Side-chain changes in a minibinder against an Aeromonas Mov34/MPN/PAD-1 family protein

Target, possibly one domain of the full protein: MNEIKIISEENFTLEISENVHNIWNSFRQIDHKDLEACGVLIGAINHKEKIIFIDLCSTPQPKDRRSRYSFSLRDCYHQQLVDQKFKETCGKNYYLGTWHTHPEEDPTPSYLDVQDWEKCMKRNMGFQHFAFAIVGLSITKIFIHSRVKD

Starting minibinder, 91 residues: GEEGALFVFGAYHARMYRLHAKLVERLGFSPEEALAIVEAFMAKFEPKAAAKRKRKKPKTEEELDEVEEEISEEFLEEMEELLEELEELLQ

Predicted starting complex, target first:
Amino acid sequence: MNEIKIISEENFTLEISENVHNIWNSFRQIDHKDLEACGVLIGAINHKEKIIFIDLCSTPQPKDRRSRYSFSLRDCYHQQLVDQKFKETCGKNYYLGTWHTHPEEDPTPSYLDVQDWEKCMKRNMGFQHFAFAIVGLSITKIFIHSRVKD
Amino acid sequence: GEEGALFVFGAYHARMYRLHAKLVERLGFSPEEALAIVEAFMAKFEPKAAAKRKRKKPKTEEELDEVEEEISEEFLEEMEELLEELEELLQ
Repeated sequence: MNEIKIISEENFTLEISENVHNIWNSFRQIDHKDLEACGVLIGAINHKEKIIFIDLCSTPQPKDRRSRYSFSLRDCYHQQLVDQKFKETCGKNYYLGTWHTHPEEDPTPSYLDVQDWEKCMKRNMGFQHFAFAIVGLSITKIFIHSRVKD
Repeated sequence: GEEGALFVFGAYHARMYRLHAKLVERLGFSPEEALAIVEAFMAKFEPKAAAKRKRKKPKTEEELDEVEEEISEEFLEEMEELLEELEELLQ
């Protein structure tokens, strides 16, 4: 199991499902020809206990655009999954953010990653916190972003 | 459709989440009751949003974001009206 590092100004802990760990492991860019993979994260946040539950994630789909160094979520499957889980759980499970892979051992967000995260947060106004995961070869970093002034 | 894929990560789900949270937290509905209200509200709101998208015909991601921002402003106004109506009925 690869190391998880949390990057957050608040003291959040994470509870990541085995299924999400297995999916991330299967998409690590081990081979130099492996394409960047991306998806959405689904789960819940306990704000009182400061726990983020990452229960499910989507995976790359046929209409998504993928290259070695970039990914664009274009397939409607990603929205369908989030909407389905939201309805099935009566709102208890919802969008948390995104995950994507990097081909280096200890990943660092690119300028494009930061821009994409800002777009995600702007398009998802109403959430207090977001989780963005970068899945490297050895380390997975999870960035917890909060809205300005909470 | 193809147009639906761009909305998955933003406005549609965030609107449902936002209204649901307000119904539960502000007005005290159960999660199940809140979901039913959200679905009824969205069923009335989404045709208006779709009509606006059809009129505007955004061709770029930037144009799409602008249209969705306008829709989000209308959503917030109608959501607050609904919440105020429900709050009065619950008194």

The site centres on a target helix carrying His78, Gln79, Val82 and Phe86, together with nearby Cys90, Tyr94, Tyr95 and Phe127. Beside this largely nonpolar surface is a basic patch of Lys119, Lys122 and Arg123. The binder meets the site with its N-terminal loop and three helices.

The structures and binding effects below are plausible, but all are computed and none is measured. Each candidate is compared with its parent, the best design up to that point.

1. E61D shortens an acid in binder helix 3 that lies against target Arg123 and forms a salt bridge with it. If tested, it is expected to come out behind the parent. Asp61 only grazes Lys119 and Arg123, the binder shifts, and its Asp65 picks up a salt bridge to target Lys122. The charge is the same, so the shorter reach is the likely problem.

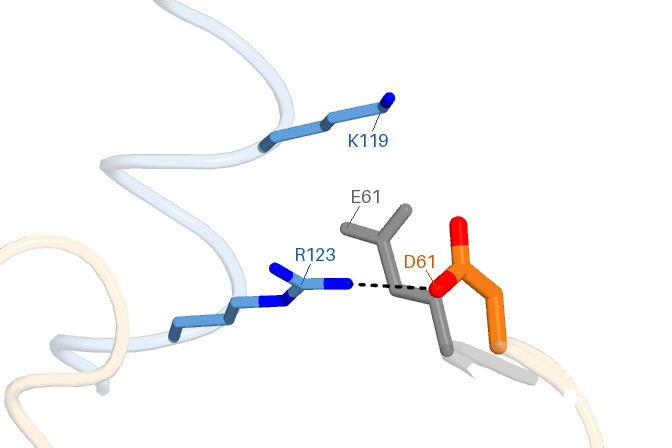
E61D near target Lys119 and Arg123, with the old binder laid onto the new pose, the old side chain gray, the new one orange and target residues blue. Throughout, dashed lines are the polar contacts of just the one model drawn; the description keeps to bonds found in a majority of the models.

2. F9H changes a binder loop residue that rests on target Val40 and His78. This variant is predicted to bind far less avidly than the parent. His9 sits against Gln79 instead. The smaller, more polar imidazole probably cannot replace a phenyl ring in the nonpolar spot by Val40.

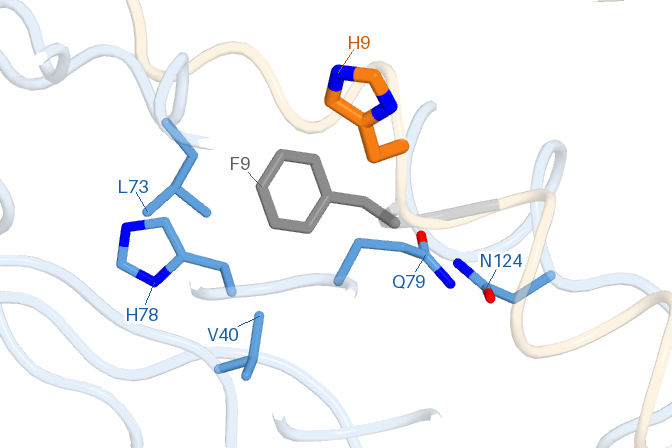
F9H with target Val40, Leu73, His78, Gln79 and Asn124.

3. E32I puts a branched hydrocarbon in binder helix 2, where the glutamate leans on target Cys90. The prediction places it below the parent. Ile32 still touches Cys90, so the contacts do not explain the drop.

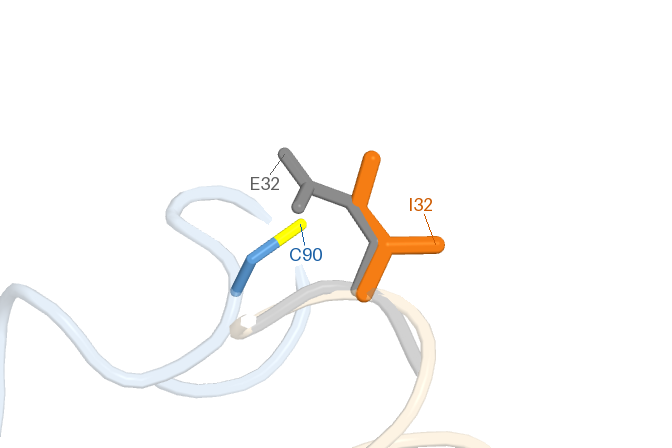
E32I beside target Cys90.

4. D65N swaps acid for amide in binder helix 3, where the aspartate forms a salt bridge with target Arg123. In a test, it would be expected to fall far behind the parent. Asn65 hardly reaches Arg123, which also loses its salt bridge with binder Glu61 and its backbone hydrogen bond with binder Ala11. Since the size is nearly unchanged, the charge at 65 seems to hold this whole group of contacts together.

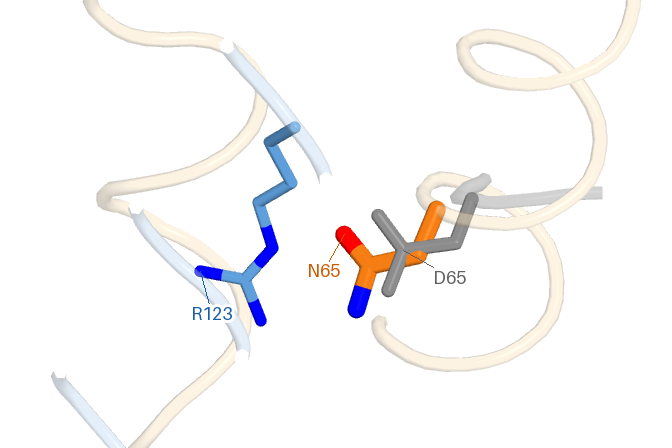
D65N beside target Arg123.

5. H13I changes a residue of binder helix 1 that nestles among target Val82, Phe86, Tyr94, Tyr95 and Phe127 and hydrogen bonds to the Tyr95 backbone. Its predicted binding is far weaker than the parent's. Ile13 keeps only Val82 and Phe86. Hydrophobicity alone appears insufficient here, as isoleucine offers neither a flat ring nor a side-chain hydrogen bond.

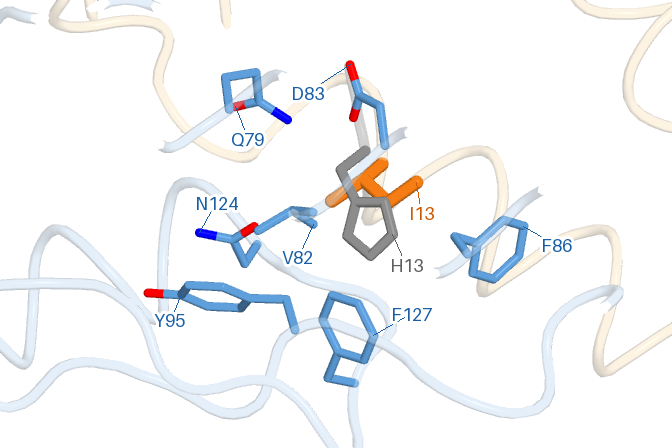
H13I among target residues including Val82, Phe86, Tyr95 and Phe127.

6. H13Q puts an amide in place of the same histidine, with its aromatic neighbours and its bond to target Tyr95. Modelling ranks it far below the parent. Gln13 touches Val82, Phe86 and Phe127, but both tyrosine contacts and the hydrogen bond go, and the binder moves. Glutamine can sometimes mimic a histidine nitrogen, but this pocket probably needs the rigid ring too.

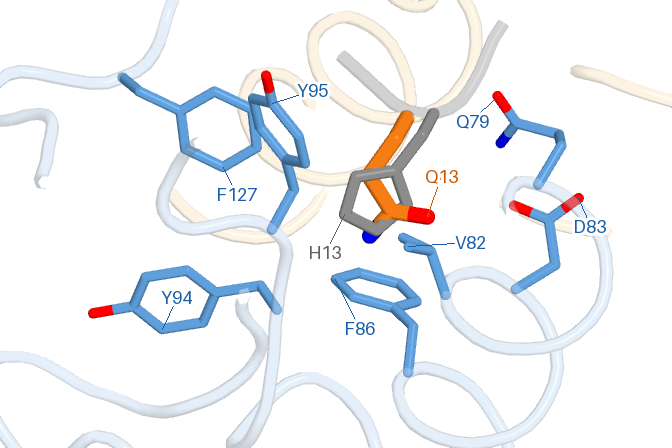
H13Q among target residues including Val82, Phe86, Tyr94, Tyr95 and Phe127.

7. H13P brings proline to that position, where histidine reaches from target Val82 across to Tyr95 and Phe127. If tested, it is expected to trail the parent by a wide margin. Pro13 meets only Gln79 and Val82. Like isoleucine and glutamine, it misses the tyrosines and the hydrogen bond, and it may also strain the helix.

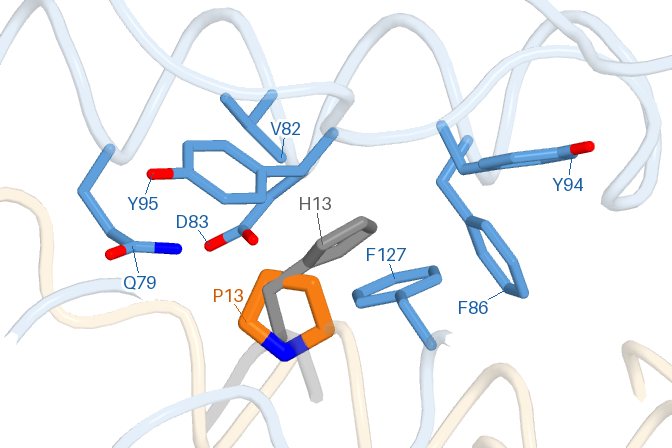
H13P among target residues including Gln79, Val82, Phe86 and Tyr95.

8. V8L lengthens a binder loop residue that just brushes target Gln79. The variant is predicted to bind less avidly than the parent. Leu8 finds no lasting contact with the target. So little is lost that the cause is unclear, though the loop's shape may favor a beta-branched residue.

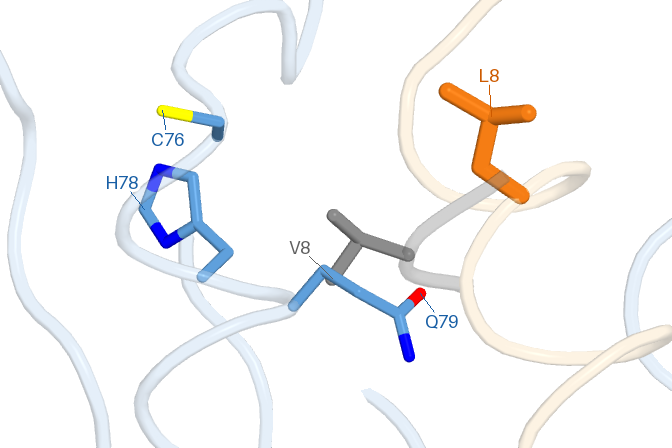
V8L near target Cys76, His78 and Gln79.

9. F7V trims the neighbouring binder residue, whose ring makes only glancing contact with target Gln79. The calculation puts it about level with the parent, and it is not carried forward. Val7 settles against target Leu73 and Arg74, while binder Glu69 gains a salt bridge to target Lys122. The ring seems dispensable in this parent, and the new contacts bring no clear net benefit.

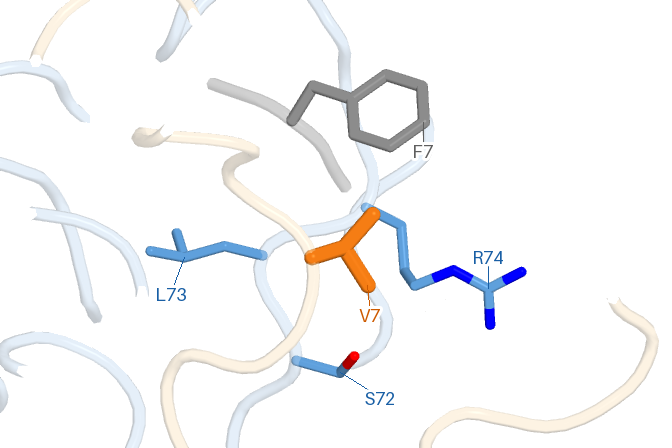
F7V with target Ser72, Leu73 and Arg74, the old binder laid onto the new pose.

10. R18E reverses a charge in binder helix 1, at a residue that lightly touches target Met125 and Gly126. It is expected to finish far behind the parent. Glu18 skims Gly126, and the binder repositions so that its N-terminus hydrogen bonds to target Glu36, Tyr69 and Ser110. Binder Ala11 and Glu61 lose their bonds to Arg123, and binder Tyr12 leaves target Asp83. The old local contacts are too slight to explain this, so a longer-range electrostatic effect is plausible.

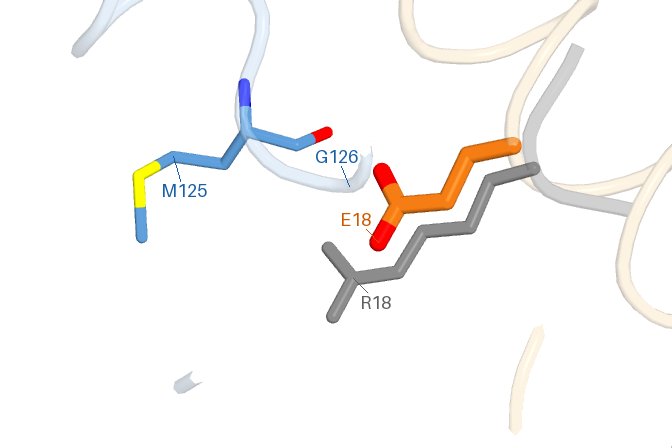
R18E near target Met125 and Gly126.

11. L35N places an amide in binder helix 2, where leucine lies against target Phe86, Lys87 and Cys90. Modelled binding is much weaker than the parent's. Asn35 has no stable partner on the target, and the pose changes. The binder loop finds target Asp75 and Asn124, but binder Ala11, Tyr12 and His13 lose their links to Arg123, Asp83 and Tyr94, respectively. Leucine probably acts as a nonpolar anchor that keeps the rest in register.

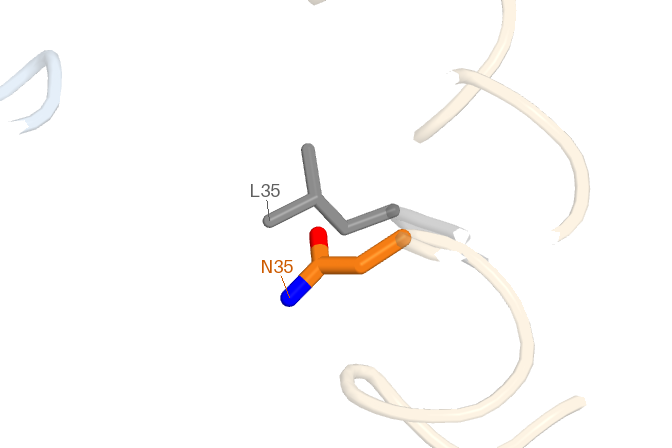
L35N with the old binder laid onto the new pose and no target residue close enough to draw.

12. Y17F removes the hydroxyl from a ring in binder helix 1 that contacts target Phe86, Tyr94 and Phe127. The prediction places it above the parent, so it becomes the new parent. Phe17 keeps those aromatic partners and adds Gly126. The likely gain is that the ring can settle in without the cost of partly burying a polar group.

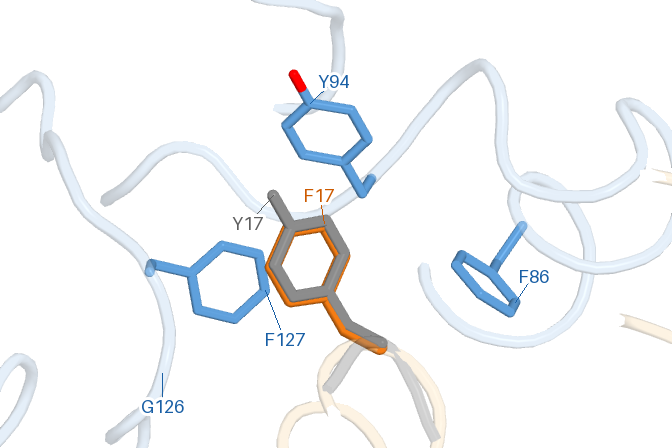
Y17F with target Phe86, Tyr94, Gly126 and Phe127.

13. K22Q, made on the Y17F parent, neutralizes a lysine in binder helix 1 that only just reaches target Asp150. If tested, it is expected to come out behind the parent. Gln22 makes no persistent contact, and binder Pro31 comes off target Cys90. Even a loose attraction between opposite charges may help seat the binder.

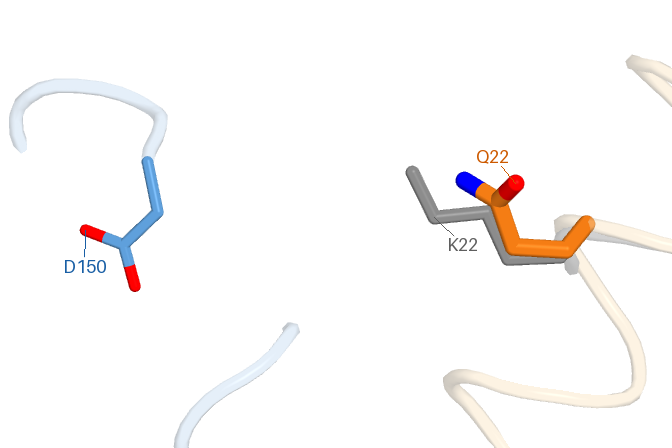
K22Q near target Asp150.

14. D65E lengthens the binder aspartate that pairs with target Arg123. This variant is predicted to bind less avidly than the parent. Glu65 pairs with Lys122 instead. In the binder loop, the Phe9 backbone gains a hydrogen bond to target Gln79, but Phe7 leaves Cys76 and Gln79, and Val8 leaves Arg123. Taken with D65N, this suggests that engaging Arg123 takes both aspartate's charge and its length.

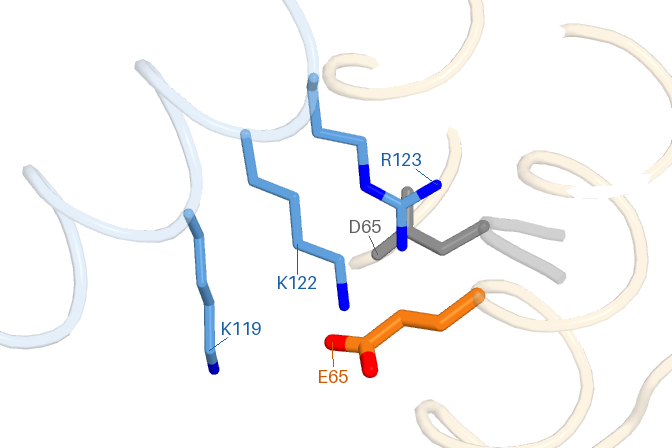
D65E with target Lys119, Lys122 and Arg123.

15. E2S changes a residue near the binder's N-terminus that has no settled target contact in the parent. Modelling ranks it below the parent. Ser2 hydrogen bonds to target Glu36, touches His102 and bonds through its backbone to Ser110. As the pose shifts, binder Phe7 trades target Cys76 for Leu73 and binder Ala14 meets Phe127, while binder Phe9 loses His78 and Gly10 loses its backbone bond to Gln79. The new attachment may pull the loop out of a better position.

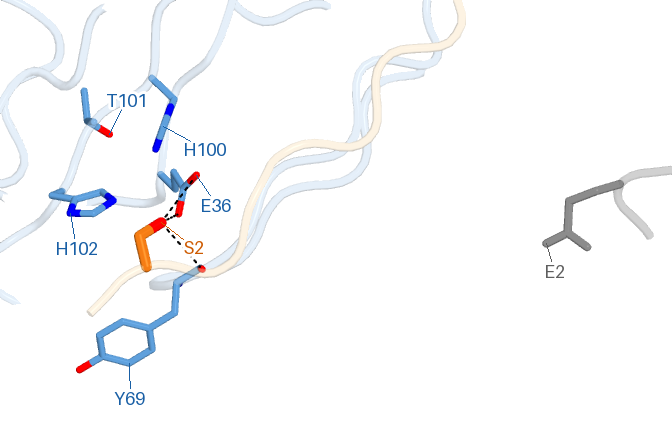
E2S with target Glu36, Tyr69, His100, Thr101 and His102, the old binder laid onto the new pose.

16. A11Y adds a large ring to a binder loop residue whose backbone hydrogen bonds to the backbone of target Arg123. In a test, it would be expected to come out ahead of the parent, and it is carried forward along with Y17F. Tyr11 keeps the bond and also lies against Arg123. Binder Tyr12 gains contact with target Gln79, while binder Gly10 loses its bond there. Aromatic rings suit arginine's long chain and flat cationic tip, so the tyrosine probably reinforces an existing anchor.

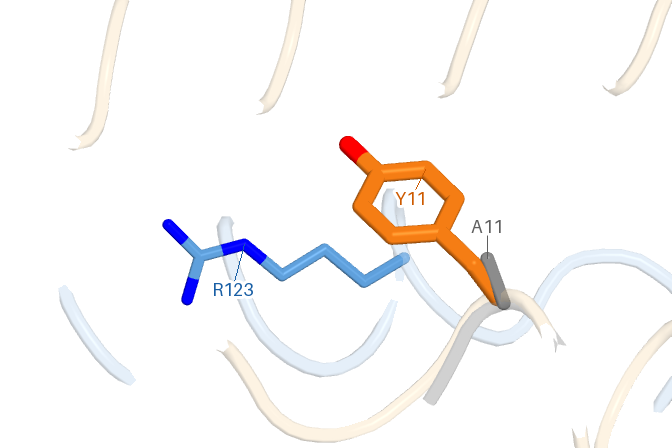
A11Y beside target Arg123.

17. E32D, made on the parent carrying A11Y and Y17F, shortens the binder glutamate that rests on target Cys90. It is predicted to bind about as well as the parent, which is kept. Asp32 scarcely touches Cys90, so that contact seems to matter little. Given the drop with E32I, an acidic or polar side chain may count for more here than packing, though the two changes have different parents.

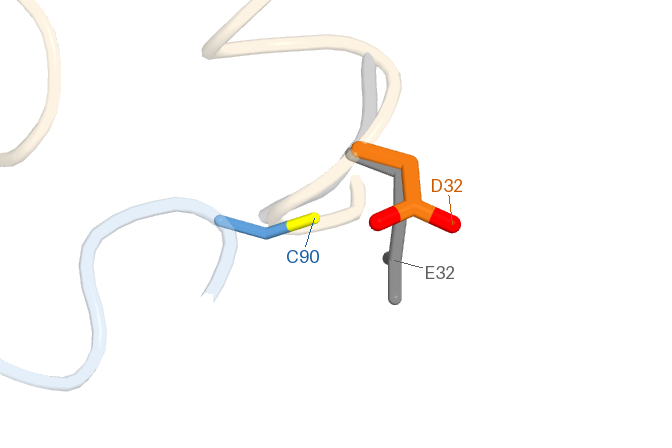
E32D beside target Cys90.

The best design overall carries A11Y and Y17F. It is predicted to be far better than the starting design, and its interface is modelled with confidence.

Final sequence: GEEGALFVFGYYHARMFRLHAKLVERLGFSPEEALAIVEAFMAKFEPKAAAKRKRKKPKTEEELDEVEEEISEEFLEEMEELLEELEELLQ

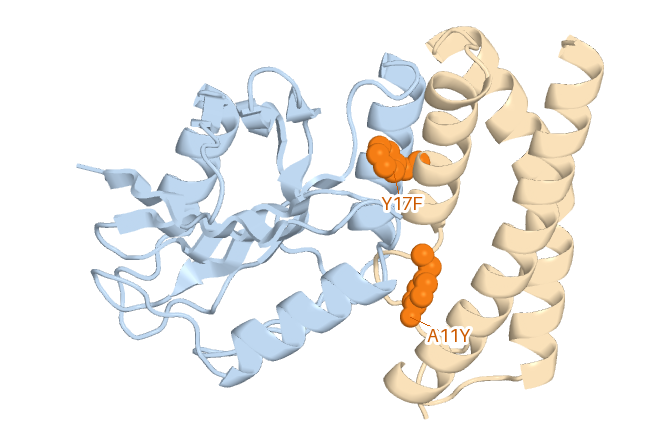
The whole final complex, with the target pale blue, the binder pale orange and the side chains changed by A11Y and Y17F as orange spheres.

So what does this target want from a binder? On its nonpolar face, the predictions favor binder Phe9 against target Val40 and His78, Leu35 against Phe86, Lys87 and Cys90, and phenylalanine over tyrosine at binder position 17, among Phe86, Tyr94 and Phe127. At binder position 13 they favor histidine, the only residue tried that both fills the aromatic pocket and bonds to the target's Tyr95 backbone. Around target Arg123, they favor a binder with tyrosine at 11 and acids of particular lengths, glutamate at 61 and aspartate at 65.

The predictions also favor keeping binder Arg18 and Lys22 positive, and Arg18 pairs with target Asp150 in the final model. Binder Glu2 and Val8 fare better than their replacements, while valine at 7 and aspartate at 32 are tolerated in the parents where they are tried. The changes to avoid, by these predictions, are making the nonpolar anchors polar, replacing His13, neutralizing Asp65, resizing either acid that faces Arg123, putting isoleucine at 32, and gaining contacts at the edge at the expense of those in the centre.